Substitutions in a minibinder against a bacterial pseudouridine synthase

The surface that the binder covers on this bacterial pseudouridine synthase centres on a proline-bearing loop, flanked by arginines from a helix and neighbouring strands. It offers a small nonpolar patch with a positively charged rim. The binder is a helical protein of 81 residues.

Target sequence: MPRAIAFFKPFGVLSSFTHEEQSTRAAGAADASSAKRTLSEFGLPKGVYAAGRLDYDSEGLLILSDDGALIHRLTDPRYKLPKTYYVQVEGVPTEDALQRLRRGVTIKGYRTLPCRARVLSAEPDLPPRSKPITPHGPTAWLEIVLREGKKRQVRHMTAAVGLPTLRLVRVAIGPITLAGLAPGQWRDLSESELDSIIRYHSTMHSNLPSPATARRRKPNVKKSIRS

Starting binder sequence: NNFGGYTVEEFFDLLLEQLEWLQEITGVEEITAAEIMEAFELDTEEELMDLFARLEGFDSADDLSEELQEMLKAFVEELKQ

Computed backbone of the complex, before any changes:
Amino acid sequence: MPRAIAFFKPFGVLSSFTHEEQSTRAAGAADASSAKRTLSEFGLPKGVYAAGRLDYDSEGLLILSDDGALIHRLTDPRYKLPKTYYVQVEGVPTEDALQRLRRGVTIKGYRTLPCRARVLSAEPDLPPRSKPITPHGPTAWLEIVLREGKKRQVRHMTAAVGLPTLRLVRVAIGPITLAGLAPGQWRDLSESELDSIIRYHSTMHSNLPSPATARRRKPNVKKSIRS
Amino acid sequence: NNFGGYTVEEFFDLLLEQLEWLQEITGVEEITAAEIMEAFELDTEEELMDLFARLEGFDSADDLSEELQEMLKAFVEELKQ
């Protein structure tokens, strides 16, 4: 039976179990990088590997597993699992900025895919970050849902619309959330959570016969107004 | 693994899923091709076809098999009401 866990990665933790994978290039001197915290400090089960990464200075949901097929489903861009972020930005979001985020922004030669973006009506219920944030003006919280994950993508996107990121927390991957976890804690995924990941892309990977009359939806459209 | 290995029926189901996603993003039910092109600043039908291909992990519609490109074009034509 595959094992998968949800981990609330704290700020300032590498998404790796050892320093040697990443830190020797960053430090140049080799020894300065030993100060960075790793996943090894958090009592995670043996034999699990991170399914993707969160930035060192990001927080939130990281899934780990011992099952290569599950890791592949979580990380392969073809599967397109939605990832939900809460991002605290500096500035006052305008509707123009939100629409630019939604339709895609160009970040260093890449046009981001369509995404969901909205301003949260209240500050999200997140634990305080261990390293405090010092804003220079008004701040706001956005919800951004991506079905892709380029390196530091949310940070580059918000910067491109004039709303630099102050804090970034991944709060969900598909139906899997941080519920019940404090920073540095972890839990096993339930069978239903595992099934949701496995089943999410089953039709995309098989030559399942479909009925010849399966027009699920006619694009025979009439415009509707909705809020 | 961005090859067009889908059947036509599988690809059509994917297009419907992506259409629902675009409707969620824009808030427009039964969104038309023109509304998608306006919302996402697309100038041509080819760019619209490329958007749908990119949503499935291809670089452009040209990366699809000829059969899937024909399905995508028909799908886009149905959205033009």
């Amino acid at each position: 039976m595959p094992r998968a866990i949800a981990f609330f990665k704290p700020f300032g933790v590498l998404s790796s179990f050892t320093h040697e994978e990443q830190s020797t290039r960053a430090a140049g001197a080799a020894d300065a990088s030993s100060a960075k915290r790793t996943l090894s400090e958090f009592g995670l089960p043996k034999g699990v590997y991170a399914a993707g990464r969160l930035d060192y200075d990001s927080e939130g949901l990281l899934i780990l597993s011992d099952d290569g097929a599950l890791i592949h489903r979580l990380t392969d861009p073809r599967y397109k699992l939605p990832k939900t972020y809460y991002v605290q930005v500096e500035g006052v979001p305008t509707e123009d900025a939100l629409q630019r985020l939604r339709r895609g922004v160009t970040i260093k030669g890449y046009r981001t895919l369509p995404c969901r973006a909205r301003v949260l009506s209240a500050e999200p219920d997140l634990p305080p970050r261990s390293k405090p944030i010092t804003p220079h003006g008004p701040t706001a919280w956005l919800e951004i849902v991506l079905r892709e994950g380029k390196k530091r993508q949310v940070r580059h996107m918000t910067a491109a619309v004039g709303l630099p990121t102050l804090r970034l927390v991944r709060v969900a991957i598909g139906p899997i959330t941080l519920a019940g976890l404090a920073p540095g804690q972890w839990r096993d995924l339930s069978e239903s959570e595992l099934d949701s990941i496995i089943r999410y892309h089953s039709t995309m990977h098989s030559n399942l016969p479909s009925p010849a009359t399966a027009r699920r939806r006619k694009p025979n459209v009439k415009k509707s107004i909705r809020s | 693994n961005n090859f067009g290995g889908y059947t036509v029926e599988e690809f059509f189901d994917l297009l419907l899923e992506q259409l629902e996603w675009l409707q969620e993003i824009t808030g427009v039910e039964e969104i038309t091709a023109a509304e998608i092109m306006e919302a996402f600043e697309l100038d041509t039908e080819e760019e619209l076809m490329d958007l749908f291909a990119r949503l499935e992990g291809f670089d452009s519609a040209d990366d699809l098999s000829e059969e899937l490109q024909e399905m995508l074009k028909a799908f886009v034509e149905e959205l033009k009401q």

All structures here are predicted, and every effect on binding is computed from them rather than measured.

In the starting model, binder residues L22, I25, F40, L51 and L55 gather around target P114, while W21 lies against target C115, V145 and R147. At the rim, binder E17, E24 and E41 form salt bridges with target R147, R116 and R103, respectively. Each variant is ranked against the parent sequence, meaning the best design up to that point.

1. G57S is predicted to bind more weakly. Binder G57 sits in a loop and only grazes target K80, yet with serine there the binder cannot be placed reliably. Glycine may permit a backbone turn that other residues resist, though the uncertain model cannot confirm this. G57 stays.

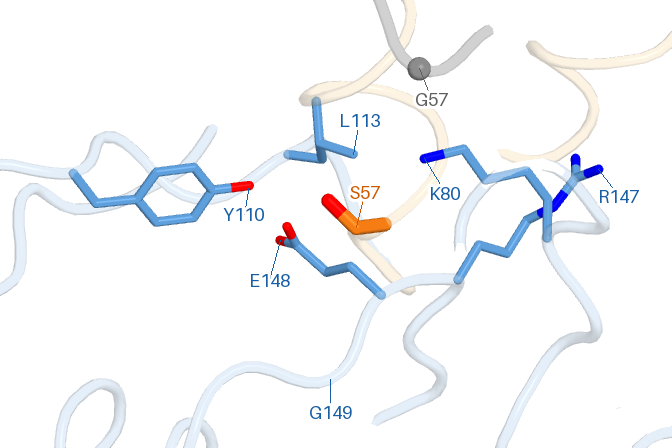
G57S laid onto the parent pose near target K80, Y110 and R147, with the old residue gray, the new side chain orange and target residues blue. In every panel, a dashed line is a polar contact in that particular model; only those that persist from model to model count as bonds in the text.

2. L16Q+F40E leaves the modelled interface about as good as before. On binder helix 1, L16 rests against target R216 and R217, whereas Q16 finds no lasting partner. On helix 2, E40 keeps the phenylalanine's contacts with target R103 and P114 as the binder shifts. An acid beside an arginine could make up for lost nonpolar packing, but the two effects cannot be separated. Neither substitution is kept.

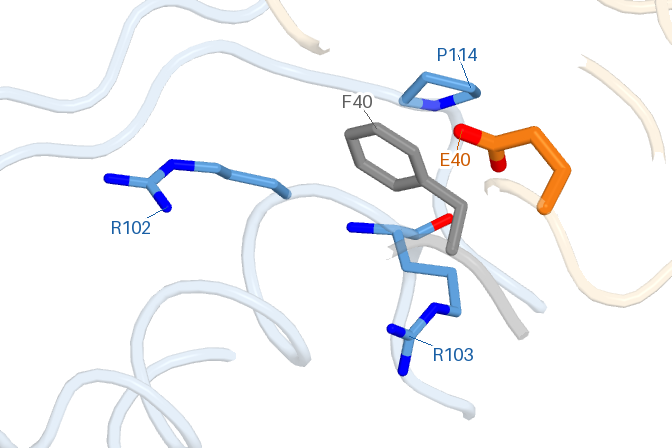
F40E beside target R102, R103 and P114.

3. With Q23W+G57E, the modelled interface deteriorates. Binder Q23, on helix 1, has no stable target contact to lose, and the variant gives no trustworthy pose from which to read new ones. Glutamate might seem a good match for target K80, but the result echoes G57S, suggesting that the loop prefers glycine. The tryptophan could also contribute, and both are dropped.

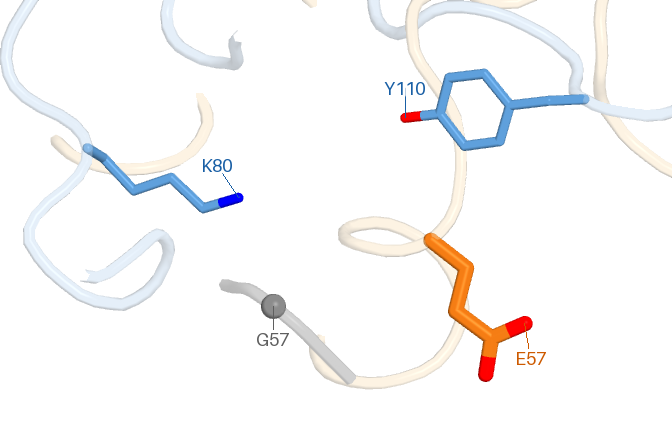
G57E laid onto the parent pose near target K80 and Y110.

4. Y6L+F40Y makes little difference to predicted binding. On binder helix 1, Y6 skims target R78, while in the shifted pose L6 meets target M204, and binder E78 reaches target V221. Y40 still lies against target R103 and P114, as one might expect when the aromatic ring is preserved. The added contacts bring no net benefit, so the parent sequence stands.

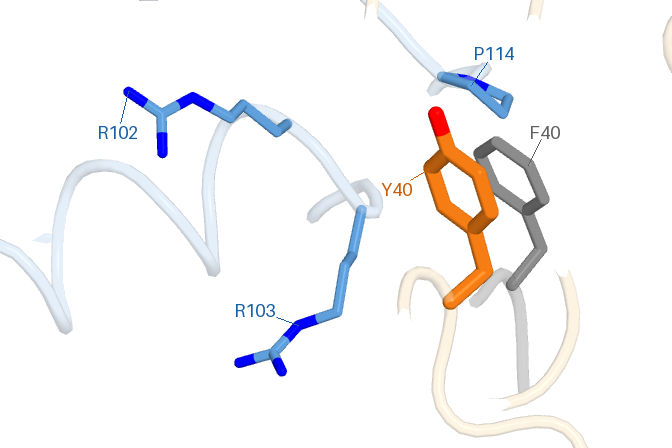
F40Y with target R102, R103 and P114.

5. I31A improves the modelled interface. Neither isoleucine nor alanine at this binder loop position holds a contact with the target, so the contacts do not explain the gain. The pose does move, and perhaps a smaller side chain lets the adjoining helices settle differently. I31A enters the parent sequence.

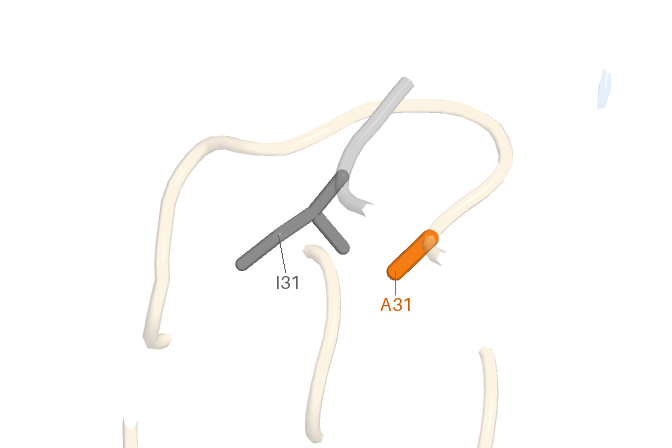
I31A, with no target residue close enough to draw.

6. D13Y is predicted to bind about as well as the parent sequence. Aspartate at this position on binder helix 1 just brushes target T203, while tyrosine leans on target M204 in a shifted pose. An aromatic ring against methionine is reasonable chemistry, but it yields no clear advantage here, and D13 is retained.

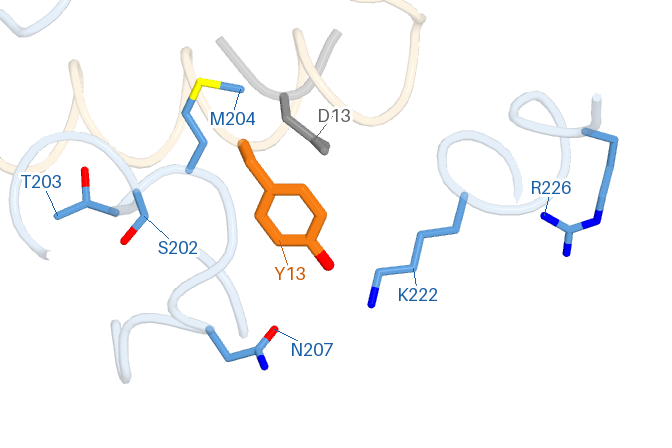
D13Y near target T203, M204 and N207.

7. E17D+L55M is predicted to bind more tightly. On binder helix 1, the shorter D17 preserves the salt bridge to target R147 and now also touches and hydrogen-bonds to target H201. On helix 3, M55 takes over the leucine's contact with target P114. The pose adjusts, and binder R54 gains packing against target R111. An acid that serves both polar partners is an attractive explanation, although the flexible methionine may matter too. Neither is tested alone, and both are carried forward.

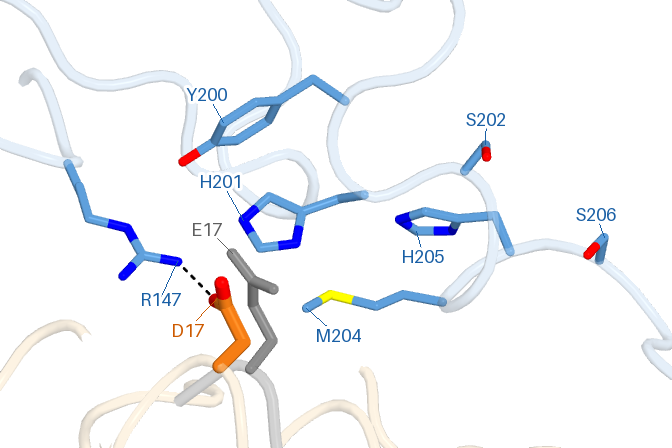
E17D among target R147, H201 and M204.

8. The modelled interface deteriorates with F40H. Histidine still meets target R103 and P114, and the shifted binder even regains a salt bridge from its E24 to target R116, so the contacts alone do not account for the loss. A smaller, more polar ring may cover the proline less well, without the negative charge that glutamate could offer R103. F40 stays.

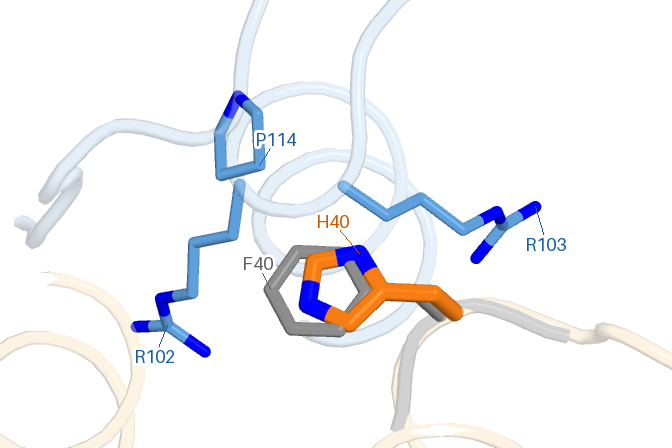
F40H beside target R102, R103 and P114, with the parent binder laid onto the new pose.

9. T26M gives tighter predicted binding. This position near the end of binder helix 1 has no persistent target contact before or after, so any effect is presumably indirect. Methionine suits a helix better than β-branched threonine and might steady the turn carrying binder I25, which fits the altered pose without proving the point. The substitution is kept.

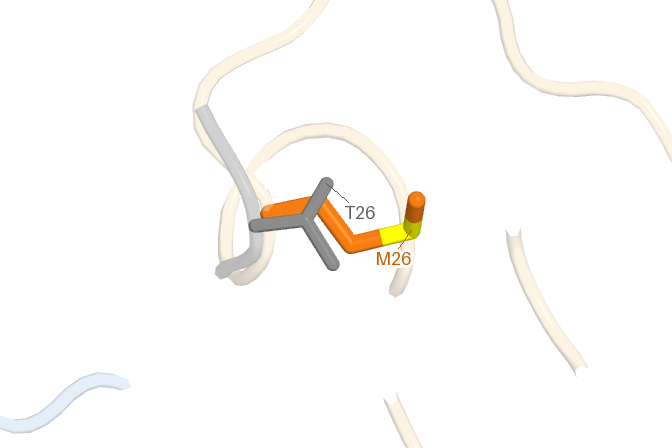
T26M, with no target residue within drawing range.

10. F40A weakens predicted binding. Alanine loses the packing against target P114 and makes only glancing contact with target R103 and R111. The binder moves and its E30 picks up target K218, but that does not compensate. A methyl group is probably too short to fill the space that phenylalanine, tyrosine and glutamate can reach. The parent sequence keeps F40.

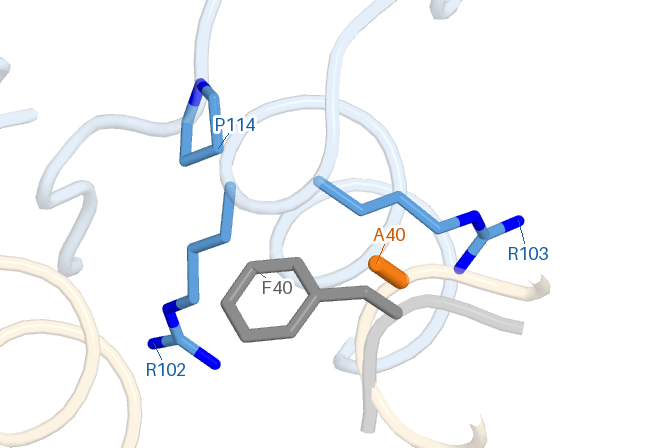
F40A facing target R102, R103 and P114.

11. With Y6D+A39E, the modelled interface improves. Binder D6 gives up the tyrosine's faint contact with target R78 and finds no steady replacement. On helix 2, where A39 hardly reaches target R103, E39 makes a backbone hydrogen bond to it in a shifted pose. That bond may help, as may extra negative charge facing a basic surface, but neither substitution can be credited alone. Both join the parent sequence.

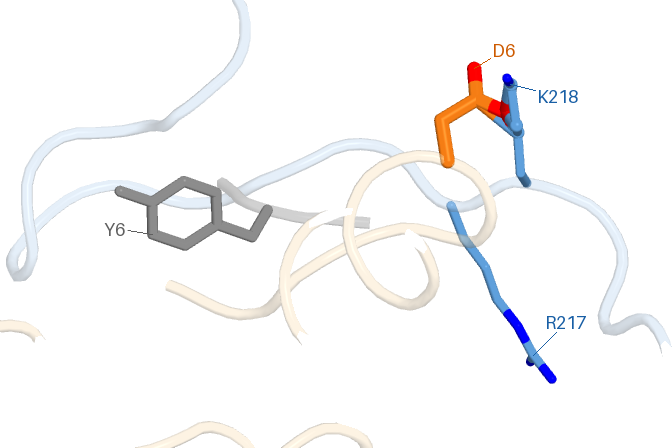
Y6D near target R217 and K218, with the parent binder laid onto the new pose.

12. F3R+E39H is predicted to bind far more weakly. In the binder's N-terminal loop, F3 rests on target P209, whereas R3 has no regular partner. H39 loses the backbone hydrogen bond and merely skirts target Q99 and R103 as the pose changes. Adding a base while removing an acid could also be costly against an arginine-rich surface. The loss cannot be divided between the substitutions, and both are discarded.

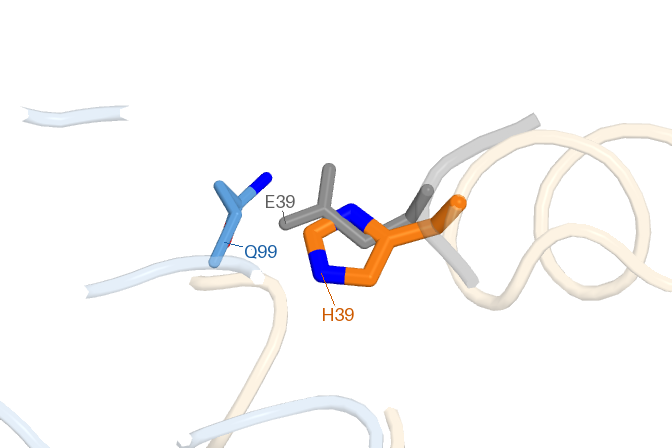
E39H next to target Q99.

13. E78K has no appreciable effect on predicted binding. On binder helix 4, E78 only lightly touches target I225, and K78 loses that contact as the binder shifts. Tolerance of a charge reversal here suggests that any preference for acids is local. E78 remains.

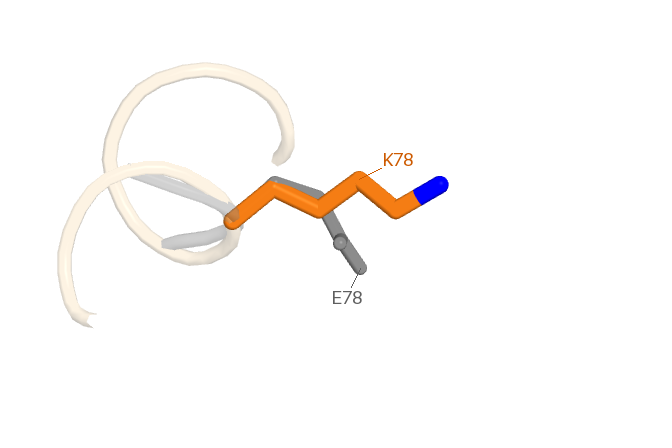
E78K, with the parent binder laid onto the new pose and no target residue near enough to show.

14. F3N leaves predicted binding essentially unchanged. The pose shifts and asparagine, like arginine, loses the packing on target P209, so that contact appears dispensable. The large loss in variant 12 therefore more likely reflects E39H, a penalty specific to arginine at binder position 3, or both. F3N is not adopted.

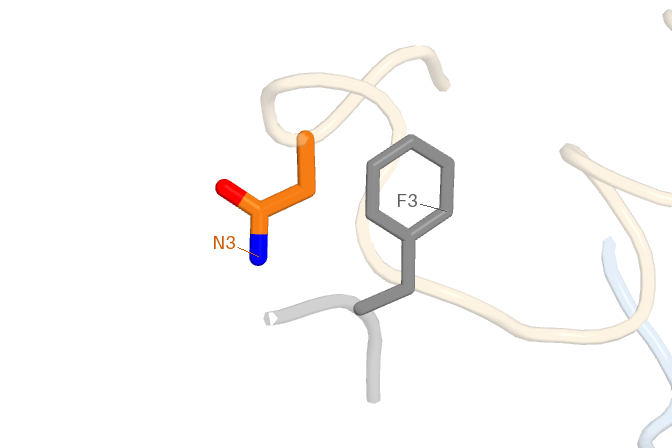
F3N, with the parent binder laid onto the new pose and no target residue close enough to draw.

15. G4A ranks level with the parent sequence. Neither residue at this binder loop position engages the target consistently, although the pose moves. The loop seems to accommodate a methyl group without profiting from it, and G4 is retained.

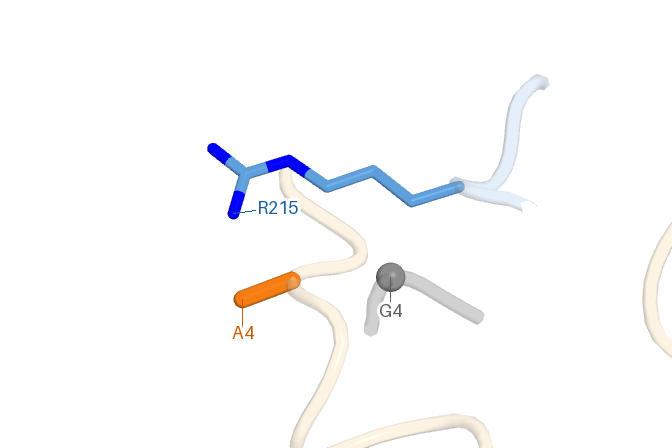
G4A near target R215, with the parent binder laid onto the new pose.

The best design overall is variant 11, which carries Y6D+E17D+T26M+I31A+A39E+L55M. Its interface is modelled with confidence, and it is predicted to bind far more tightly than the starting design.

Final binder sequence: NNFGGDTVEEFFDLLLDQLEWLQEIMGVEEATAAEIMEEFELDTEEELMDLFARMEGFDSADDLSEELQEMLKAFVEELKQ

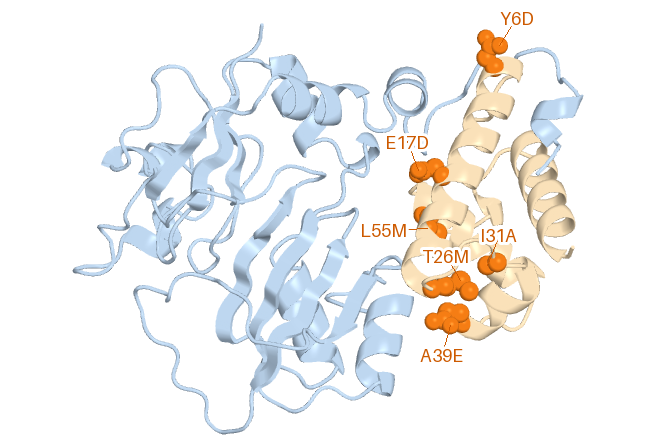
The final complex, with the target pale blue, the binder pale orange and side chains that differ from the start shown as orange spheres.

For this target, the predictions favor a nonpolar centre edged with acids. Binder L22, I25, F40, L51 and M55 enclose target P114, while W21 hydrogen-bonds to that proline's backbone and lies against target R116, V145 and R147. At the edge, binder D17 engages target R147 and H201, E39 and E41 engage target R103, and E56 pairs with target K80. Binder R54 holds the backbone of target R111 and T112, and binder E10, D13 and L14 extend the interface over target M204, N207 and L208. Many of these positions are never varied, so their roles rest on the model alone.

Among the positions varied, the predictions favor a large side chain such as phenylalanine at binder position 40, glycine at 57, and alanine at 31 and methionine at 26 away from the contact surface. They also favor D17 together with M55, and D6 together with E39. They argue against histidine or alanine at 40, replacing G57, and combining arginine at 3 with histidine at 39.